Editing an antibody Fv against an HPr family protein

The target was an HPr family phosphocarrier protein from Paenibacillaceae: MATKKIVIRLSEDKTIAELGKILTGFNSEVMIKKNEGVHYKEANLKSILGLINLRLNNGDGVTIEGVGEEAEEAVEVVATFLGGTR

The starting binder was an antibody Fv: VH: QVQLQQSGPELVRPGVSVKISCKGSGYTLVSKNVHWVKQSHAESLEWIGVIDLDNGNANYNQKFKDKATMTVDISSSTAYLELARLTSEDSAIYYCARNKRPLGALFYWGQGTLVTVSS VL: DIVMTQTPKFLLVSAGDKVTITCKASQSVSKDMTWYQQKPGQSPKLLIYYAPVRRAGVPDRFTGSGYGTDFTFTISTVQAEDLAVYFCQQDKSNPLTFGGGTKVEIK

Structure prediction before any mutation:
Amino acid sequence: MATKKIVIRLSEDKTIAELGKILTGFNSEVMIKKNEGVHYKEANLKSILGLINLRLNNGDGVTIEGVGEEAEEAVEVVATFLGGTR
Amino acid sequence: QVQLQQSGPELVRPGVSVKISCKGSGYTLVSKNVHWVKQSHAESLEWIGVIDLDNGNANYNQKFKDKATMTVDISSSTAYLELARLTSEDSAIYYCARNKRPLGALFYWGQGTLVTVSS
Amino acid sequence: DIVMTQTPKFLLVSAGDKVTITCKASQSVSKDMTWYQQKPGQSPKLLIYYAPVRRAGVPDRFTGSGYGTDFTFTISTVQAEDLAVYFCQQDKSNPLTFGGGTKVEIK
């Protein structure tokens, strides 16, 4: 299991929908979690409907969690896509 | 485990053609694209192009469009590179390589095929 | 075509030294920058992709950074087995293009 916390800073030329495509090359399942007080919301990054329901915006703090053989790489790619552009 | 096996070295005379092959195994998470790369010397890598193993669609570096022809045998998942009208400038190591879709980074490389054009 | 200007072309260093290699792209490649190591007699080996992402099994002493046109590859404490030629490569647009390579030798 790999985990990383980031603040979303998505560049102008990227969309959250592209995230699922990125993960098709990795042997892992990746979840994104957003705290909402006492509870949190989460979505599998391959689920476009789940991602929409999270309502992710720049400035949001999120936790990225991965499981599987390539989880560390997958989490790092997602983190770079969402918040590691600079 | 992804493995790319290329055909053996070629020693040829100027003016002829050579066709080299690349066959892979262990394909579970890689893209269907096969890339070809030329290495003329230790500090020179040049991308020749990419071909889709499922349908044979190819995209060539313009520099190589009159020199190189990429083909596939879909039933055996084998990619081929044919080099035409060879000159000494074509002497090089030729690699096949595979990316992980959608990334264009070349994660898997064949062992290389040495092509030597002797006069 | 996107031209990759890689510097330096040659480094002679001692074990334990820091190695820094740069690549400048003629136009923005965003995060689509990859670094390869090619040891003598071997095929290129991918070390780092998507700018800073280290491939599984690659030691922590290898790092990449950058965005857009300016990219840096670093070996924090070079070891004898790091003797190789290093290449950058952009995968933002076709044709894919490589830097001219950096030969690293250990004295």

The site was a largely helical patch where the target's hydrophobic Ile22, Phe26 and Val77 lay among charged residues such as Glu70 and Glu73. The binder met it mainly with CDR-H3, CDR-L2 and nearby framework. Binder residues are marked VH or VL and numbered sequentially along each chain; unmarked residues belong to the target. All structures and binding effects here are computed and would need confirming by experiment.

Benchmarked against the starting design, VL Y49R ranked lower for predicted binding. The framework residue VL Tyr49 had rested against Phe26, Glu73 and Val77 and hydrogen-bonded to Glu73. Arginine might seem a natural partner for glutamate, but it lacks the aromatic ring, and the variant could not be placed reliably.

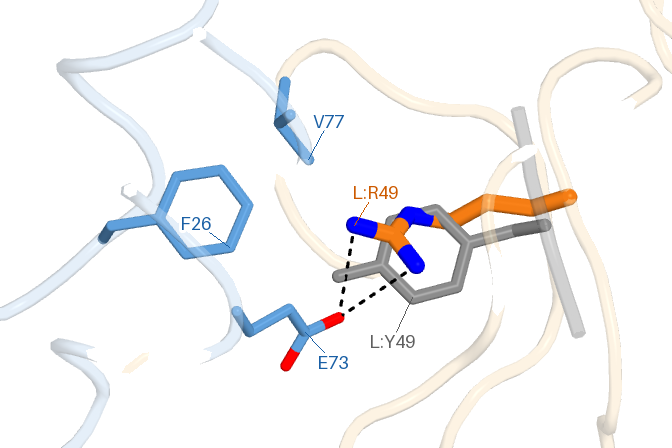
VL Y49R beside Phe26, Glu73 and Val77, with the old side chain gray, the new one orange and target residues blue. These views use one predicted model apiece and draw its polar contacts as dashes; the text goes by what most predictions agree on, which may be fewer bonds.

With VH P102G, the binder likely ranked above the starting design. The CDR-H3 proline had leaned on Lys21 and Ile22, whereas glycine only grazed Ile22. However, VH Lys100 gained a hydrogen bond to the Gly25 backbone and contact with Phe26, and VH Leu29 reached Gly25. Removing the rigid ring may have let the loop settle. This design became the current lead.

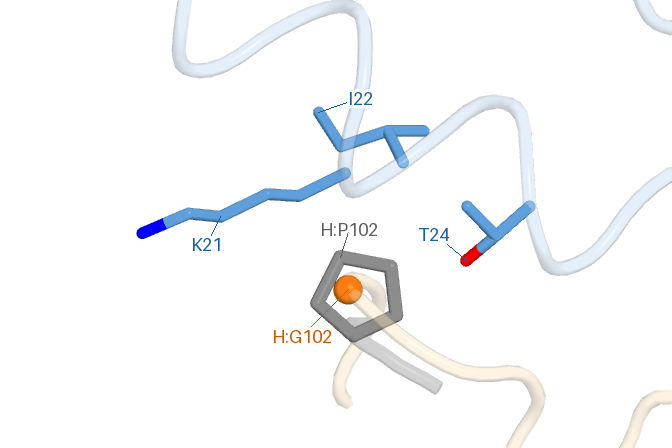
VH P102G near Lys21, Ile22 and Thr24.

For VL D32Y, the predicted strength of binding held about steady. The CDR-L1 aspartate had no lasting target contact, while tyrosine hydrogen-bonded to Glu18. VL Tyr50 also reached Ile22, and VL Lys92 was no longer close to the like-charged Lys14. These favorable-looking changes brought no clear gain, and the lead stayed.

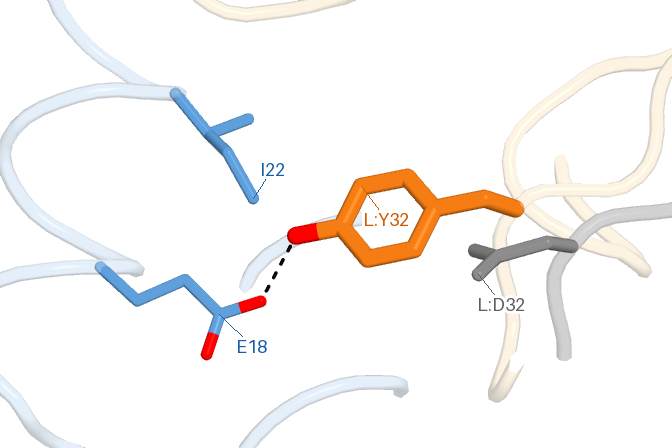
VL D32Y near Glu18 and Ile22.

Against the current lead, VH R101K + VH G102S + VL Y49R + VL K92H ranked far lower for predicted binding, and its position on the target was uncertain. The two VH residues had only brushed the target, but the VL edits removed Tyr49's ring and Lys92's salt bridge to Asp13. VL Y49R had already hurt alone, though its share here could not be separated.

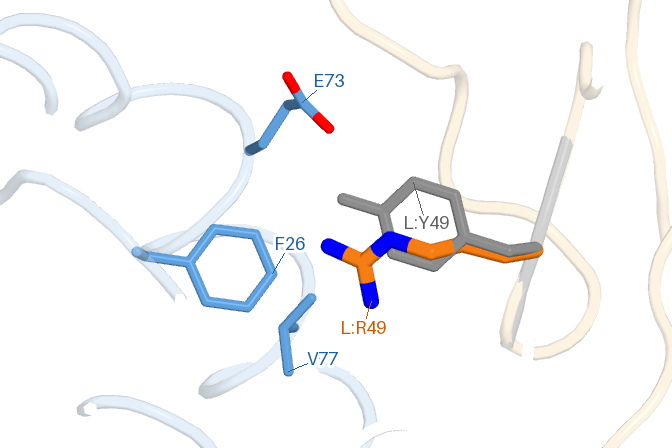
VL Y49R near Phe26, Glu73 and Val77, with the variant laid onto the earlier design's pose.

With VL Y50H, the binder likely fell below the current lead. VL Tyr50, in CDR-L2, had covered Val77, Thr80 and Phe81. The smaller, more polar histidine probably suited this mostly nonpolar surface less well, although no dependable model of the complex emerged to show it.

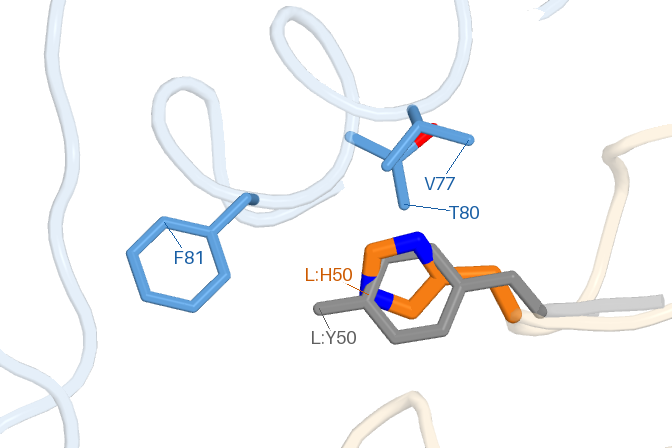
VL Y50H beside Val77, Thr80 and Phe81.

For VH L29S + VH D52N + VL D32Y + VL A51T, predicted binding grew stronger. In CDR-H1, VH Ser29 only skimmed Gly25 and Glu70, where leucine had touched Gly25, Phe26 and Asn27. VL Tyr32 again bonded to Glu18, while VH position 52 and VL position 51 had no steady target contact before or after. Nearby, VH Lys100 settled against Gly25 and VL Val53 against Glu73, though VL Tyr49 lost Val77 and VL Lys31 lost Thr85. VL D32Y alone had been neutral, so no single edit could take the credit. All four were carried into the new lead.

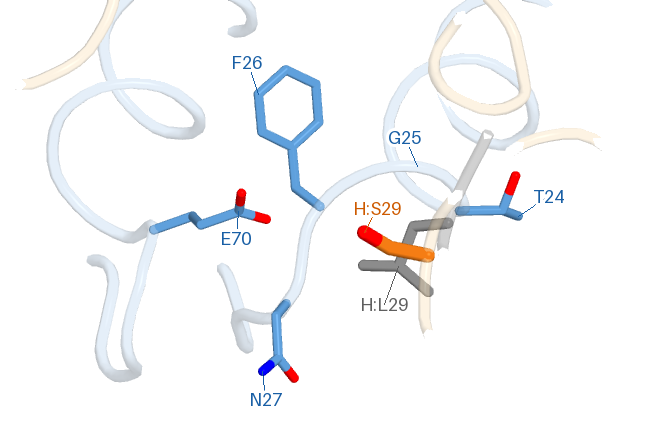
VH L29S near Gly25, Phe26, Asn27 and Glu70.

Compared with the current lead, VL P52G ranked about equally for predicted binding. Glycine gave up this CDR-L2 proline's contact with Thr80, while VL Ser30 gained a hydrogen bond to Lys14. Either the changes offset each other or neither mattered much. Proline was kept.

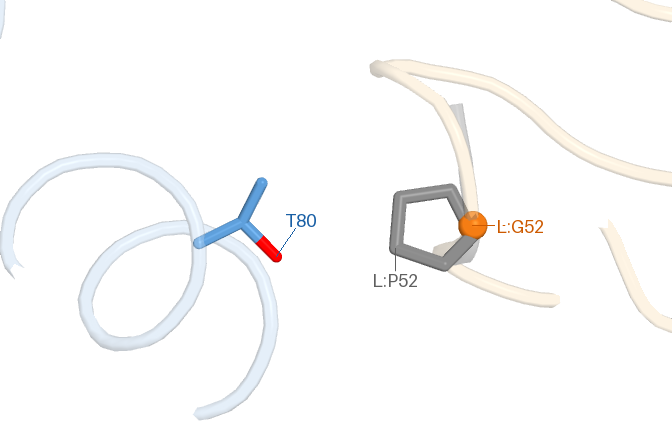
VL P52G beside Thr80.

With VL Y49A, the binder likely ranked below the current lead. Alanine made no steady contact, forfeiting tyrosine's packing with Phe26 and Glu73 and its hydrogen bond to the latter. Together with the arginine result, this suggested a need for a ring with a polar tip.

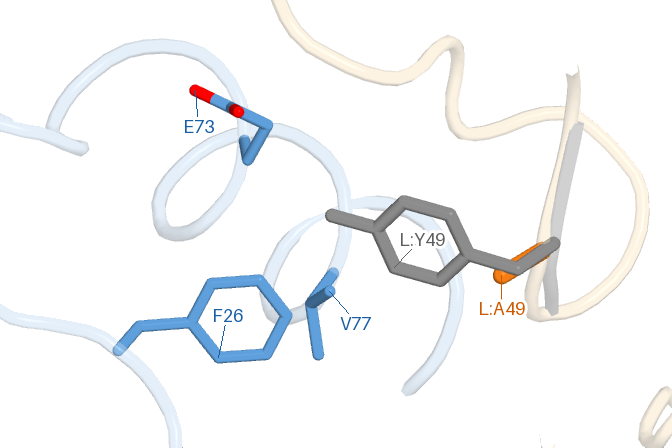
VL Y49A near Phe26, Glu73 and Val77.

For VH G102T, predicted binding weakened. Where glycine had only grazed Lys21 and Ile22, threonine pressed against Lys21 and hydrogen-bonded to its backbone, and VL Ser30 bonded to Lys14. But VH Lys100 lost its hydrogen bond and packing at Gly25 and Phe26. Like proline, threonine seemed to buy local contact at the expense of that more useful neighbor.

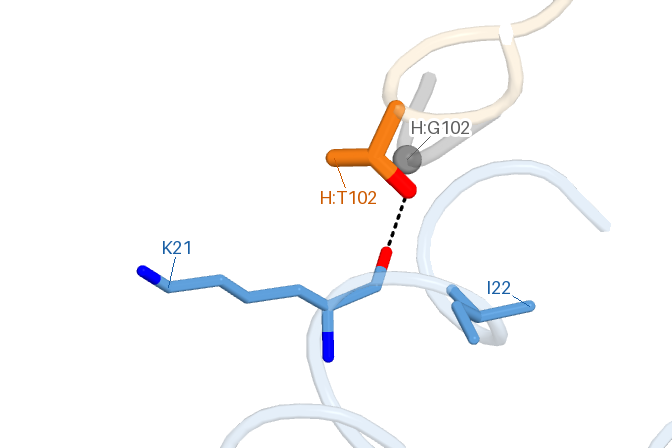
VH G102T beside Lys21 and Ile22.

Benchmarked against the current lead, VL Y50F came out about level in predicted binding. Phenylalanine kept the contacts with Val77, Thr80 and Phe81, and VL Tyr49 regained Val77. The hydroxyl appeared dispensable in this design, but with no gain the edit was not adopted.

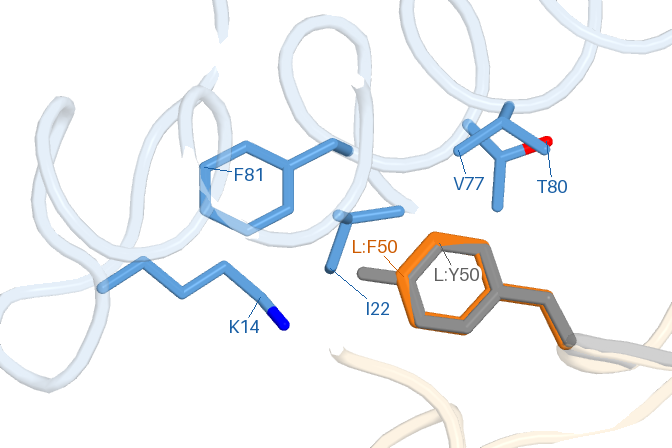
VL Y50F near Val77, Thr80 and Phe81.

With VL Y50I, the binder likely ranked alongside the current lead. Isoleucine touched the same target residues, but the binder shifted. VH Leu103 and VL Tyr32 reached Phe81 and VL Tyr49 reached Val77, while the bond to Glu18 was lost, as were the contacts of VL Tyr49 with Phe26 and VL Pro52 with Thr80. The rearrangement apparently accommodated a smaller hydrophobic residue. Tyrosine stayed.

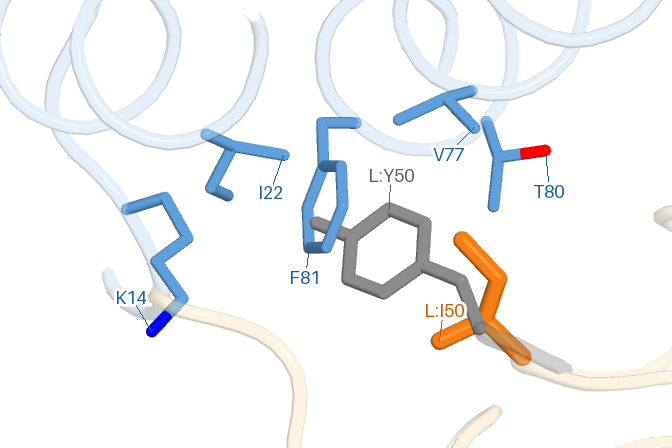
VL Y50I near Val77, Thr80 and Phe81.

For VL K31N, the predicted strength of binding grew sharply. The CDR-L1 lysine had rested on Thr80. Asparagine kept that contact and added a hydrogen bond to Lys14, while the framework residue VL Tyr67 gained one to Ser11. A neutral amide can accept a hydrogen bond from lysine, whereas another positive charge would repel it, which plausibly explained the gain. This became the current lead.

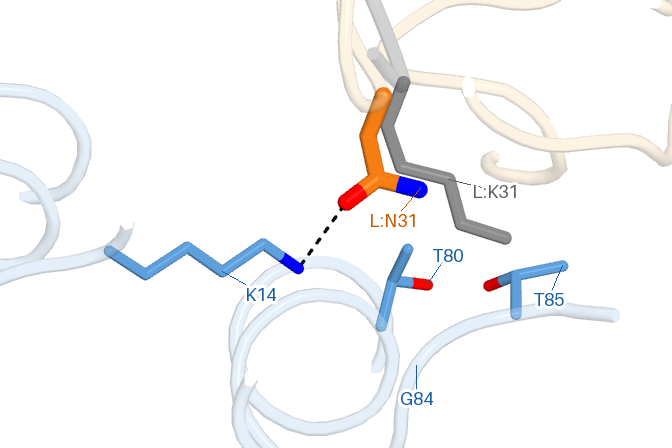
VL K31N near Lys14, Thr80 and Thr85.

Set against the current lead, VH R101S + VH L103V + VL V53Y + VL R55N ranked far lower for predicted binding, with no trustworthy placement. Both arginines had made only glancing contact. VH Leu103, however, had lain against Ile22 and Phe26, and VL Val53 against Glu73, Glu76 and Val77. Shortening the former or enlarging the latter could have spoiled the fit, but neither was tried alone.

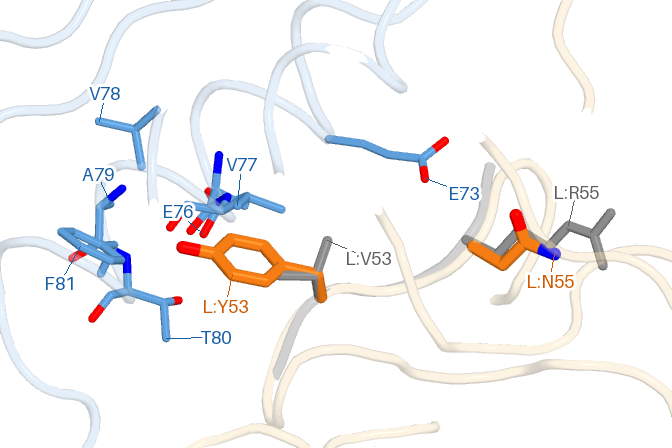
VL V53Y + VL R55N near Glu73, Glu76 and Val77, with the variant laid onto the earlier design's pose.

With VL Y50I, this time on the lead carrying VL Asn31, the binder likely ranked far lower. Tyrosine now spanned Ile22, Val77, Thr80 and Phe81, and isoleucine held only Val77. VL Asn31 lost Thr80, VL Tyr32 lost Ile22 and VL Val53 lost Glu73, and the few contacts gained did not compensate. The once-tolerated edit was costly here, perhaps because this arrangement relied on the ring's reach.

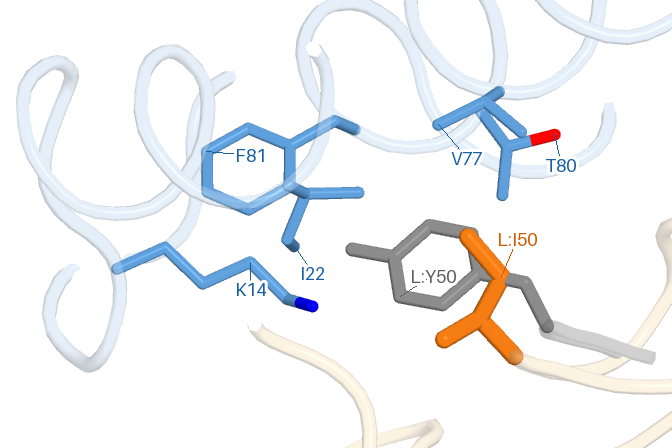
VL Y50I near Ile22, Val77, Thr80 and Phe81.

For the reversion VL Y32D, predicted binding weakened. Aspartate lost tyrosine's hydrogen bond to Glu18 and its contact with Ile22, and VL Tyr50 lost Ile22 too. A short acid was presumably a poor match for a glutamate and a hydrophobic side chain. Tyrosine thus helped in this lead, although it had made little difference when first tried.

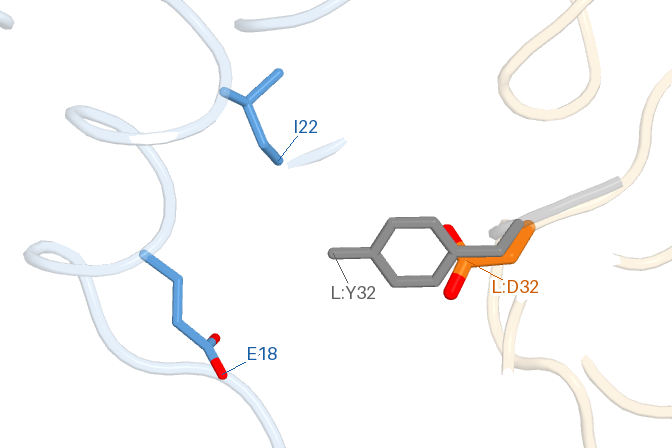
VL Y32D near Glu18 and Ile22.

The best design carried VH L29S + VH D52N + VH P102G + VL K31N + VL D32Y + VL A51T. It ranked far above the start for predicted binding, with moderate confidence in its modelled interface.

Its sequence was: VH: QVQLQQSGPELVRPGVSVKISCKGSGYTSVSKNVHWVKQSHAESLEWIGVINLDNGNANYNQKFKDKATMTVDISSSTAYLELARLTSEDSAIYYCARNKRGLGALFYWGQGTLVTVSS VL: DIVMTQTPKFLLVSAGDKVTITCKASQSVSNYMTWYQQKPGQSPKLLIYYTPVRRAGVPDRFTGSGYGTDFTFTISTVQAEDLAVYFCQQDKSNPLTFGGGTKVEIK

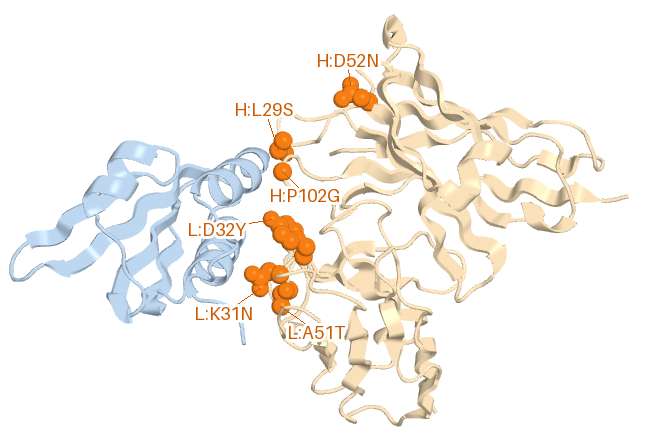
The final complex, with the target pale blue, the binder pale orange and side chains that differ from the start as orange spheres.

Overall, the predictions favored a hydrophobic center ringed by polar bonds. The center called for tyrosine at VL 49, meeting Phe26 and Glu73, and a large nonpolar ring at VL 50 over Ile22, Val77, Thr80 and Phe81. VH Leu103 and VL Val53 flanked them, though neither was tested alone. At the rim, the predictions favored a neutral amide at VL 31 facing Lys14, tyrosine at VL 32 reaching Glu18, and glycine at VH 102, which apparently let VH Lys100 bond to Gly25 while pairing with Glu70. They argued against arginine or alanine at VL 49, histidine or isoleucine at VL 50, proline or threonine at VH 102, and lysine at VL 31 or aspartate at VL 32.